Mutations of a minibinder against an SH2 domain-containing protein from Rotaria

The binder covered a surface of the target made of several strands, their neighbouring loops and part of a helix. The target, an SH2 domain-containing protein from Rotaria, presented a mixture of charged side chains, nonpolar patches and exposed backbone there. None of the binders described here was made or assayed, and all structures and binding effects are computed predictions.

Target sequence: MNDVIGQKPLTSTSPVADFNSSDEDSWFFDELSRDDAISTLQNQPDGTFLVRPSSTIKGDLVLCVKEGSKVSHYIINVCEENSTSIYKIGDKTFSSMKDLLNFYKQRLLDITPLVRIHSKPRVRTKYNFDGKV

Starting binder, an 83-residue miniprotein: QDLYEVFDINEENEKLIKKLEFKRSIIKFGKGINAIQGSAEDDDYKYYLLTYNGREPEPFVKIRKSEDSLKLLKEAYEKYILQ

The predicted pose of the binder on its target:
Amino acid sequence: MNDVIGQKPLTSTSPVADFNSSDEDSWFFDELSRDDAISTLQNQPDGTFLVRPSSTIKGDLVLCVKEGSKVSHYIINVCEENSTSIYKIGDKTFSSMKDLLNFYKQRLLDITPLVRIHSKPRVRTKYNFDGKV
Amino acid sequence: QDLYEVFDINEENEKLIKKLEFKRSIIKFGKGINAIQGSAEDDDYKYYLLTYNGREPEPFVKIRKSEDSLKLLKEAYEKYILQ
């Protein structure tokens, strides 16, 4: 029963995180499908991640992480508590996505911590249809 | 004849998934493991999103309301998630 993420500490071979969790635009992909997330991450180093909306439960999020030969997709339940959002993943609860992402800099998901964002073309995506593409 | 049907979460079933409007519904089969992440229903059926180890659901299960849904969900979970 080795199914709860965040229980294992980093090891001497674990990579060191190199991302800014406060920069939501850097890690949140609001229109990415599960299959697109796989295509985006499958050739990246372990610990490369992004967050996207759930396709099944409105309001929930999915943490997508390259882990070995596969891309893992972890549900983040977004709940209201006392007029604020809380974020649940595995057996953990956080008051913000920033705190959630920072926690997994220091703890393994399955086999890797969060290490780096996958950069996206923020400006180009906004203007792709203005006749330039 | 199976007492439940299993569907992939894919483009073929996208229209049904959107129509059903799954709501969060957490059911655990064992310590700390979410096995069901959401549910929906229509007049005759209940629908459940199956998950492995808190991951994004990959299949959902359709069960007639007259059936013992907890028993059938455990059977489906063991067959399609744990196998």

In the starting model, a binder loop ran along the target strand containing H73, Y74 and I75. Binder G54 and E56 made backbone hydrogen bonds to that strand, E56 formed salt bridges with target R34 and R52, and binder E58 also paired with R34. Binder R55 lay against target H73 and Y74 and paired with D110. Elsewhere, binder I9 and L49 rested on the target loop carrying T56 and I57, and binder R24 reached target D60. Mutations are always in the binder, and each variant was compared with its parent, the best design up to that point.

With I33M introduced, the predicted affinity of the binder for the target held steady. Binder I33, in a loop, had only grazed target M1 and D3, and methionine grazed N2 instead. Exchanging one nonpolar side chain for another at so marginal a contact apparently mattered little, and the mutation was not retained.

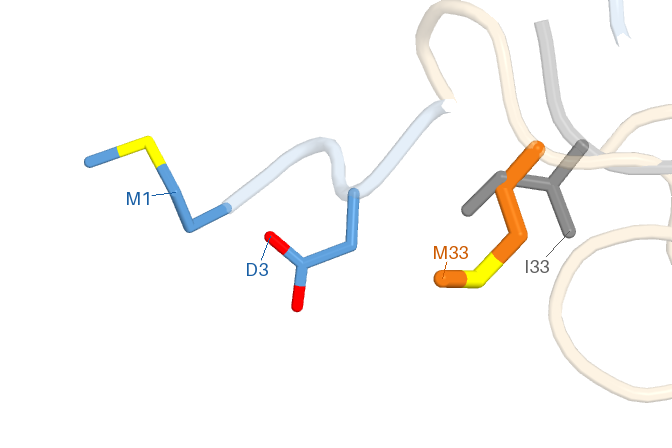
The I33M site beside target M1 and D3, with the old side chain in gray, the new one in orange and target residues in blue. In every panel, a dashed line is a polar contact in that particular model; the description keeps to bonds found in a majority of the models.

In the L49E/R55Y variant, predicted recognition of the target was far poorer than in the parent. No reliable binding mode emerged, so the new contacts were unknown. Binder L49, on the third strand, had packed against target T56 and I57, a nonpolar contact ill suited to a carboxylate. Tyrosine at 55 could not reproduce the salt bridge to target D110. Either change could have been responsible, and both were discarded.

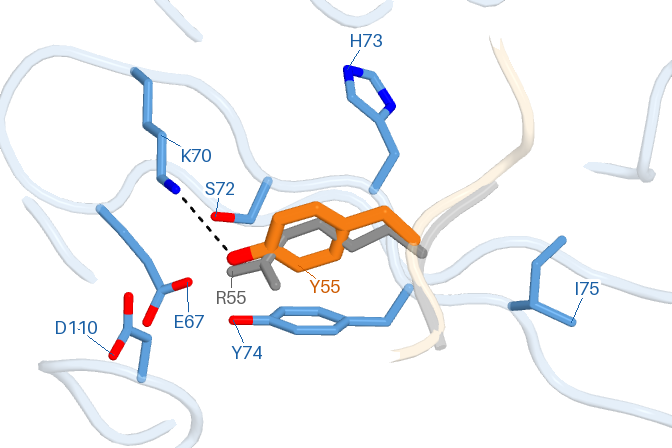
R55Y shown with target H73, Y74, D110 and nearby residues.

Relative to the parent, F22Y with E56D was predicted to make a much poorer binder. The model could not place this variant with confidence. Binder F22, in a loop, had made only glancing contact with target T56 and I57, whereas E56 had bridged R34 and R52 while lying against V62, H73 and I75. Aspartate keeps the charge but is one methylene shorter and may have fallen short of the arginines, although this pair did not separate the two effects.

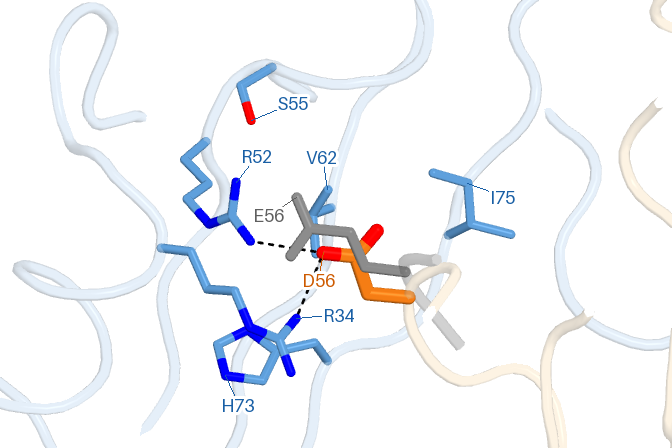
E56D shown with target R34, R52, V62 and H73, among others.

The variant carrying R24Y, I33L, R55S and E56D was predicted to associate with the target far less readily than the parent. Its position on the target was uncertain. Replacing both loop arginines removed the charges that had paired with target D60 and D110, while the acid facing R34 and R52 was again shortened. I33L affected only a peripheral contact. With several polar interactions disturbed together, the loss could not be assigned to one mutation.

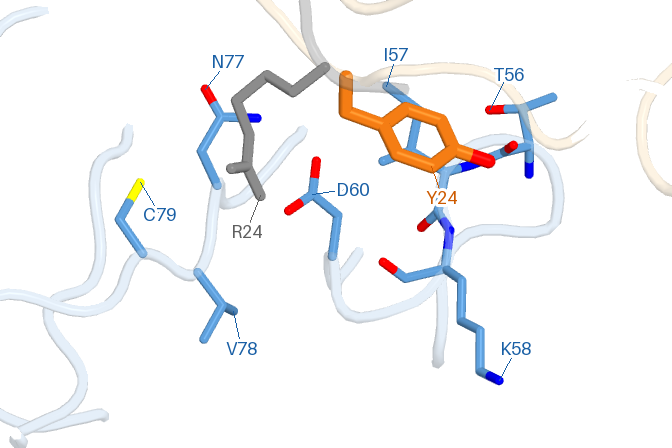
R24Y near target D60, N77 and V78, with the variant superimposed on the pose of the earlier design.

When mutated by F22L and L49F, the binder was expected to bind much less strongly. No dependable complex was obtained. Both positions had faced target T56 and I57, F22 loosely and L49 closely, and both stayed hydrophobic. This suggested that shape mattered as well as polarity: a rigid ring at 49 might have crowded the target loop, or losing the ring at 22 might have unsettled the binder itself.

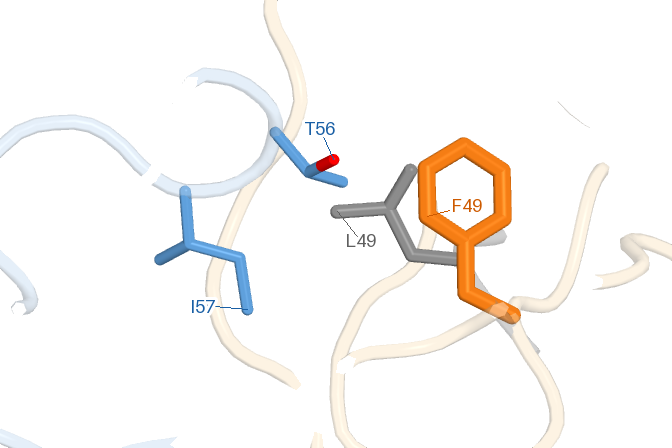
L49F shown with target T56 and I57.

With I17K, R24E, R55E and E56Q combined, the modelled affinity dropped sharply. The variant had no well-defined docking position. Binder I17, in the first helix, had only brushed target S55. The other mutations put acids where arginines had paired with target D60 and D110, and neutralized the glutamate that had engaged R34 and R52. Lost charge complementarity was a likely explanation, though no single change was isolated.

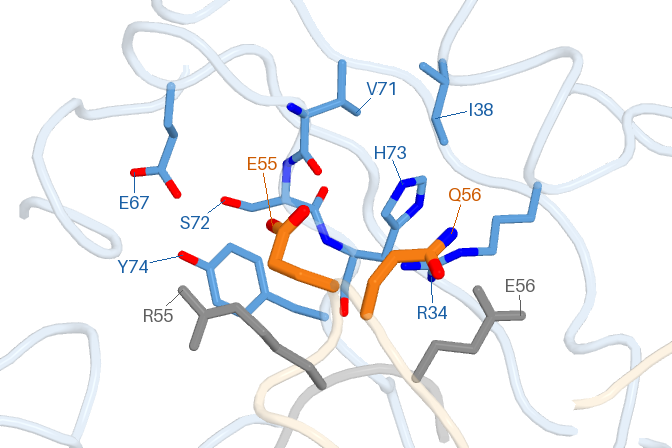
R55E and E56Q near target R34, H73 and Y74, with the variant overlaid on the pose of the earlier design.

Introducing I9Y, F22I, Q37E and R55K caused a large fall in predicted affinity. The resulting arrangement was too uncertain to yield contacts. In the parent, binder I9 had packed against target T56, F22 had skimmed the same loop, and Q37, on the second strand, had rested on I75. The mutations added bulk at 9, removed the ring at 22 and placed a charge beside a nonpolar target residue. Lysine at 55 preserved the positive charge but lacked the flat guanidinium group, which may have suited target Y74. Any of these could have contributed, and the starting design remained the parent.

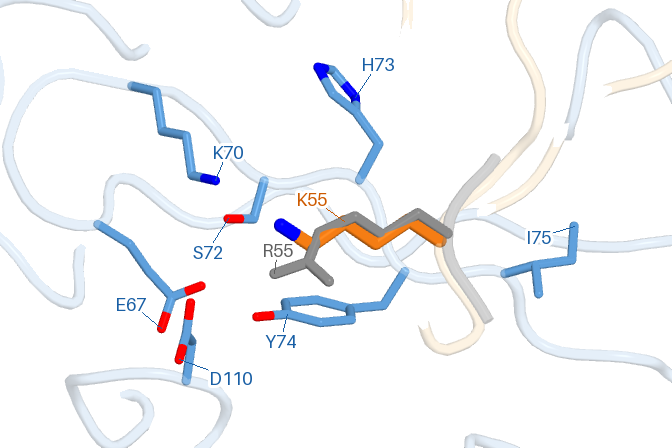
R55K shown with target H73, Y74, D110 and their neighbours.

In the R24H variant, predicted recognition of the target was improved over the parent. Arginine had formed a salt bridge with target D60, packed against N77 and hydrogen-bonded to the backbone of V78. Histidine gave up the salt bridge and the backbone bond, but hydrogen-bonded to D60 and packed against I57, D60 and N77. A compact polar ring appeared to fit this site better than a long, flexible cation. R24H was carried forward.

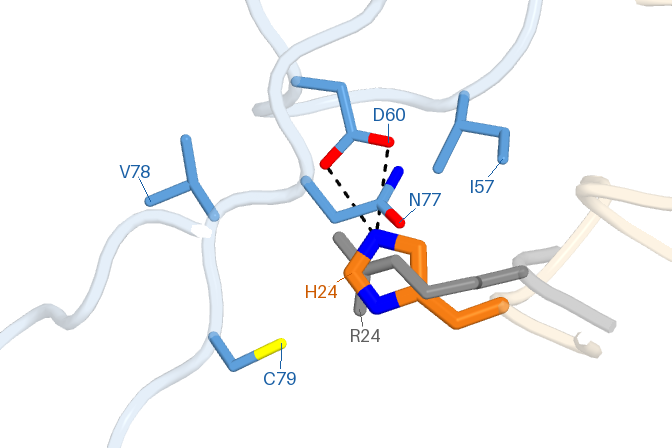
R24H shown with target I57, D60, N77, V78 and C79.

Relative to this new parent, K19E with I33M gave a better predicted binder. Binder position 19, in the first helix, had no persistent target contact with either residue. At 33, where isoleucine had just brushed target D3, methionine packed against D3, V4 and G90. That packing may have helped, but I33M alone had been neutral in the starting design, so K19E or the presence of H24 may also have mattered. Both mutations were kept.

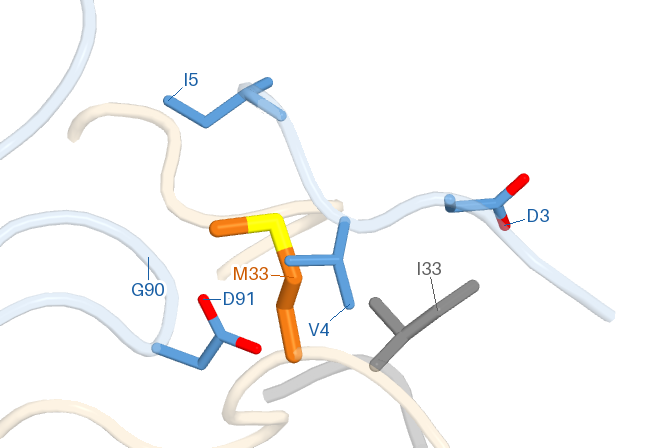
I33M shown with target D3, V4, I5, G90 and D91.

The Q37N/R64K variant was computed to associate more readily than its parent. Asparagine at 37 retained the packing against target I75 and added a hydrogen bond to N77, suggesting that the shorter side chain positioned its amide more suitably. Binder position 64, on the fourth strand, had no lasting contact before or after. The new hydrogen bond was a plausible but unisolated cause, and the pair entered the parent.

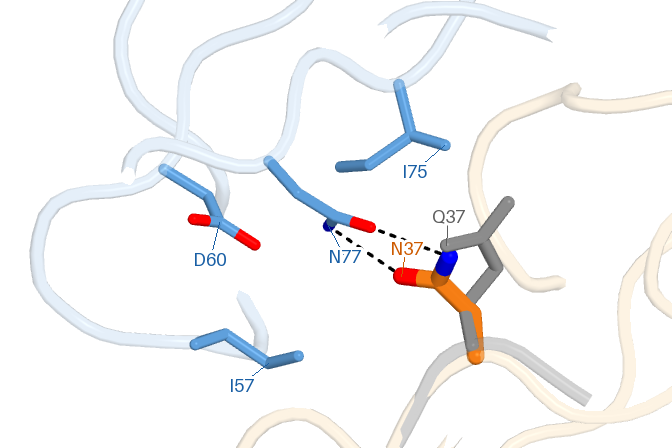
Q37N shown with target I57, D60, I75 and N77.

When given I17K, M33S, E56Q and E58W, the binder was expected to bind far more weakly. The prediction did not settle on a credible complex. Binder I17 had by then been packing against target T56, and M33 against D3, V4 and G90, and both became polar. Meanwhile E56Q and E58W removed the acids that had paired with target R34, together with the charge facing R52. Leaving these arginines without partners probably contributed, and the set was rejected.

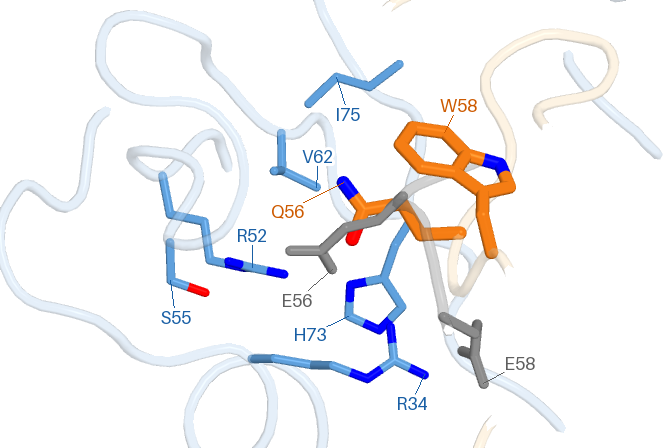
E56Q and E58W shown with target R34, R52 and surrounding residues.

The combination of I9V, E11K, E21K and D43K increased the predicted affinity. Valine at 9 packed against target T56 as isoleucine had, and none of the three new lysines held a steady contact. An unfavourable approach between binder R55 and target K70, both positive, disappeared. That relief or the binder's more positive overall charge may have helped, but the local contacts did not identify a cause. All four mutations were adopted.

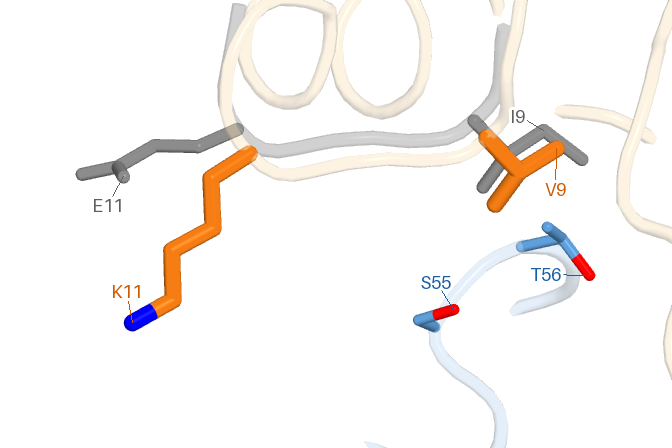
I9V and E11K shown with target S55 and T56.

With E56D introduced alone, the predicted affinity fell steeply. The binder could no longer be placed reliably. In the parent, glutamate had formed salt bridges with target R34 and R52, hydrogen-bonded to S55, packed against V62 and H73, and made a backbone hydrogen bond with H73. Because the charge was unchanged, the result pointed to reach and geometry as requirements of this site. E56D might therefore also have sufficed to explain the earlier losses in variants containing it.

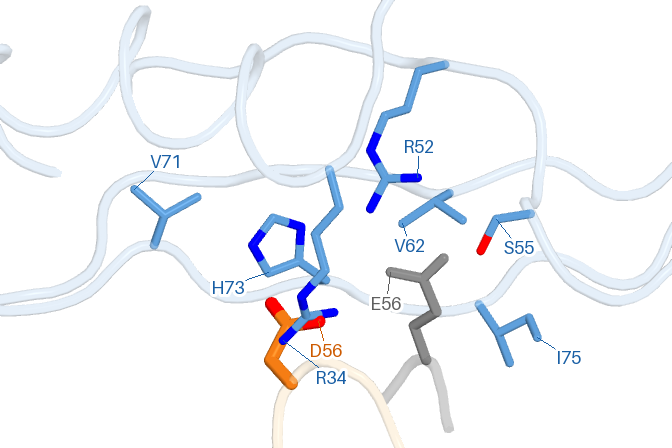
E56D near target R34, R52, S55, V62 and H73, with the variant superimposed on the pose of the earlier design.

In the K23Y/H24F variant, modelled recognition was far poorer than in the parent. No trustworthy binding mode was found. Binder K23 had made only slight contact with target I57. Phenylalanine at 24 kept an aromatic ring but could not supply histidine's hydrogen bond to target D60, and would have set a nonpolar surface beside that acid. This was a reasonable explanation, although an effect of the adjacent tyrosine could not be excluded.

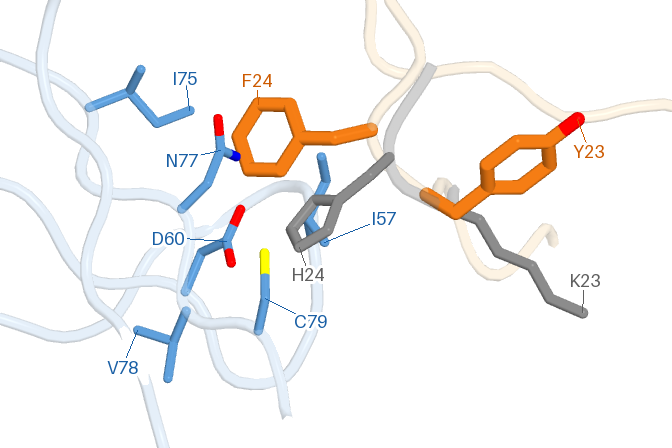
H24F and K23Y near target I57, D60 and N77, with the variant overlaid on the pose of the earlier design.

Relative to the parent, K18D, H24K, M33E and E41S together made a much poorer predicted binder. Lysine at 24 formed a salt bridge with target D60 and a hydrogen bond to the V78 backbone, much as the original arginine had, but lost histidine's packing against I57, D60 and N77. Binder position 33 only grazed the target, at D3 before and V4 after, and positions 18 and 41 made no sustained contact. The outcome was consistent with a preference for histidine at 24, though the other mutations, each of which altered charge, may have shared in the loss.

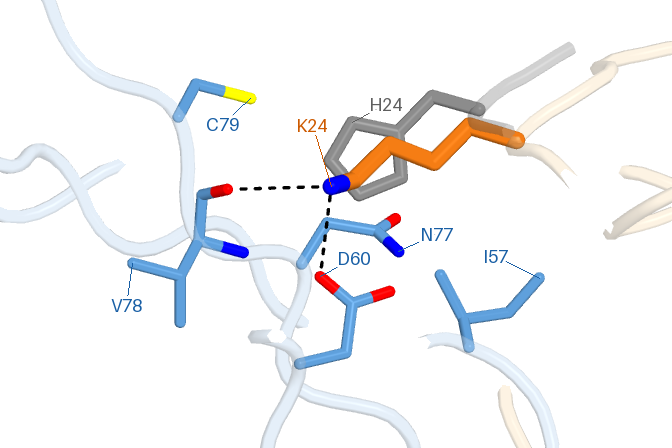
H24K shown with target I57, D60, N77, V78 and C79.

The variant carrying I26T and E67K was predicted to associate more readily than the parent. Neither of these binder loop positions contacted the target steadily, before or after mutation. Binder F22, however, now packed against target I57. A small adjustment of the loop containing 22 and 26 was possible, but the contacts did not establish how the gain arose. Both mutations were retained.

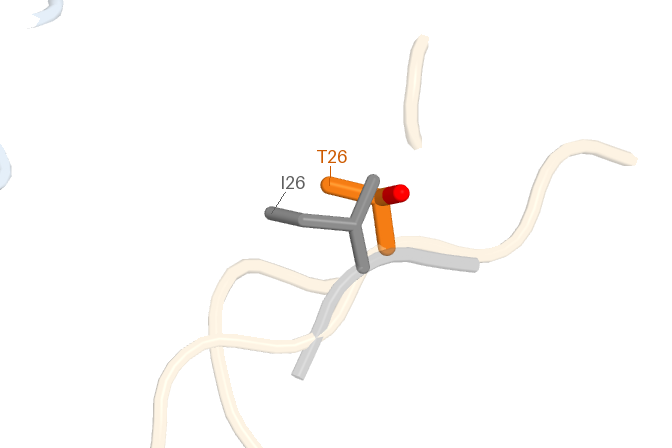
The I26T site, with no target residue near enough to be drawn.

This variant was the best design overall, with a confidently modelled interface and far better predicted binding than the start. It carried I9V, E11K, K19E, E21K, R24H, I26T, I33M, Q37N, D43K, R64K and E67K.

Final binder: QDLYEVFDVNKENEKLIKELKFKHSTIKFGKGMNAINGSAEDKDYKYYLLTYNGREPEPFVKIKKSKDSLKLLKEAYEKYILQ

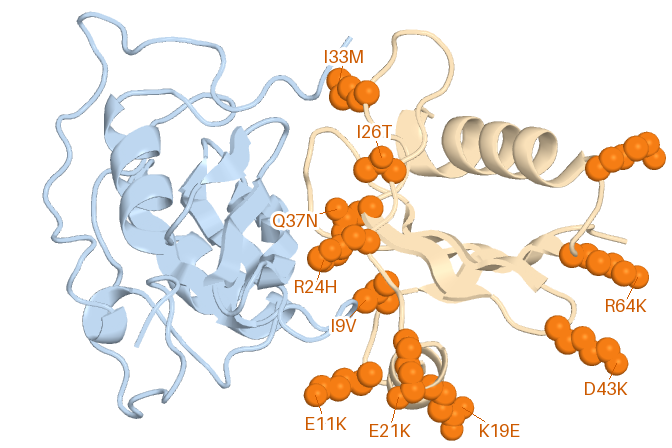
The whole final complex, with the target in pale blue, the binder in pale orange and side chains that differ from the start as orange spheres.

The predictions favoured keeping the binder loop from N53 to E58 intact, with N53 bonded to the backbone of target V4 and the backbones of G54 and E56 paired with target I75 and H73. The clearest preference was for glutamate at 56, long enough to engage target R34 and R52, supported by E58 against R34. Arginine was favoured at 55, facing target Y74 and D110, although its replacements were only examined alongside other mutations. Around target D60 and N77, the models preferred compact polar side chains that both packed and hydrogen-bonded: histidine at 24 and, less certainly, asparagine at 37. Target T56 and I57 were best covered by the nonpolar binder residues V9, I17, F22 and L49.

The predictions argued most directly against shortening E56. On the weaker evidence of combined mutations, they also disfavoured neutralizing E56 or E58, replacing R55 or F22, putting an acid, a lysine or a larger aromatic ring at 24, and adding charge or bulk at the nonpolar positions facing target T56 and I57.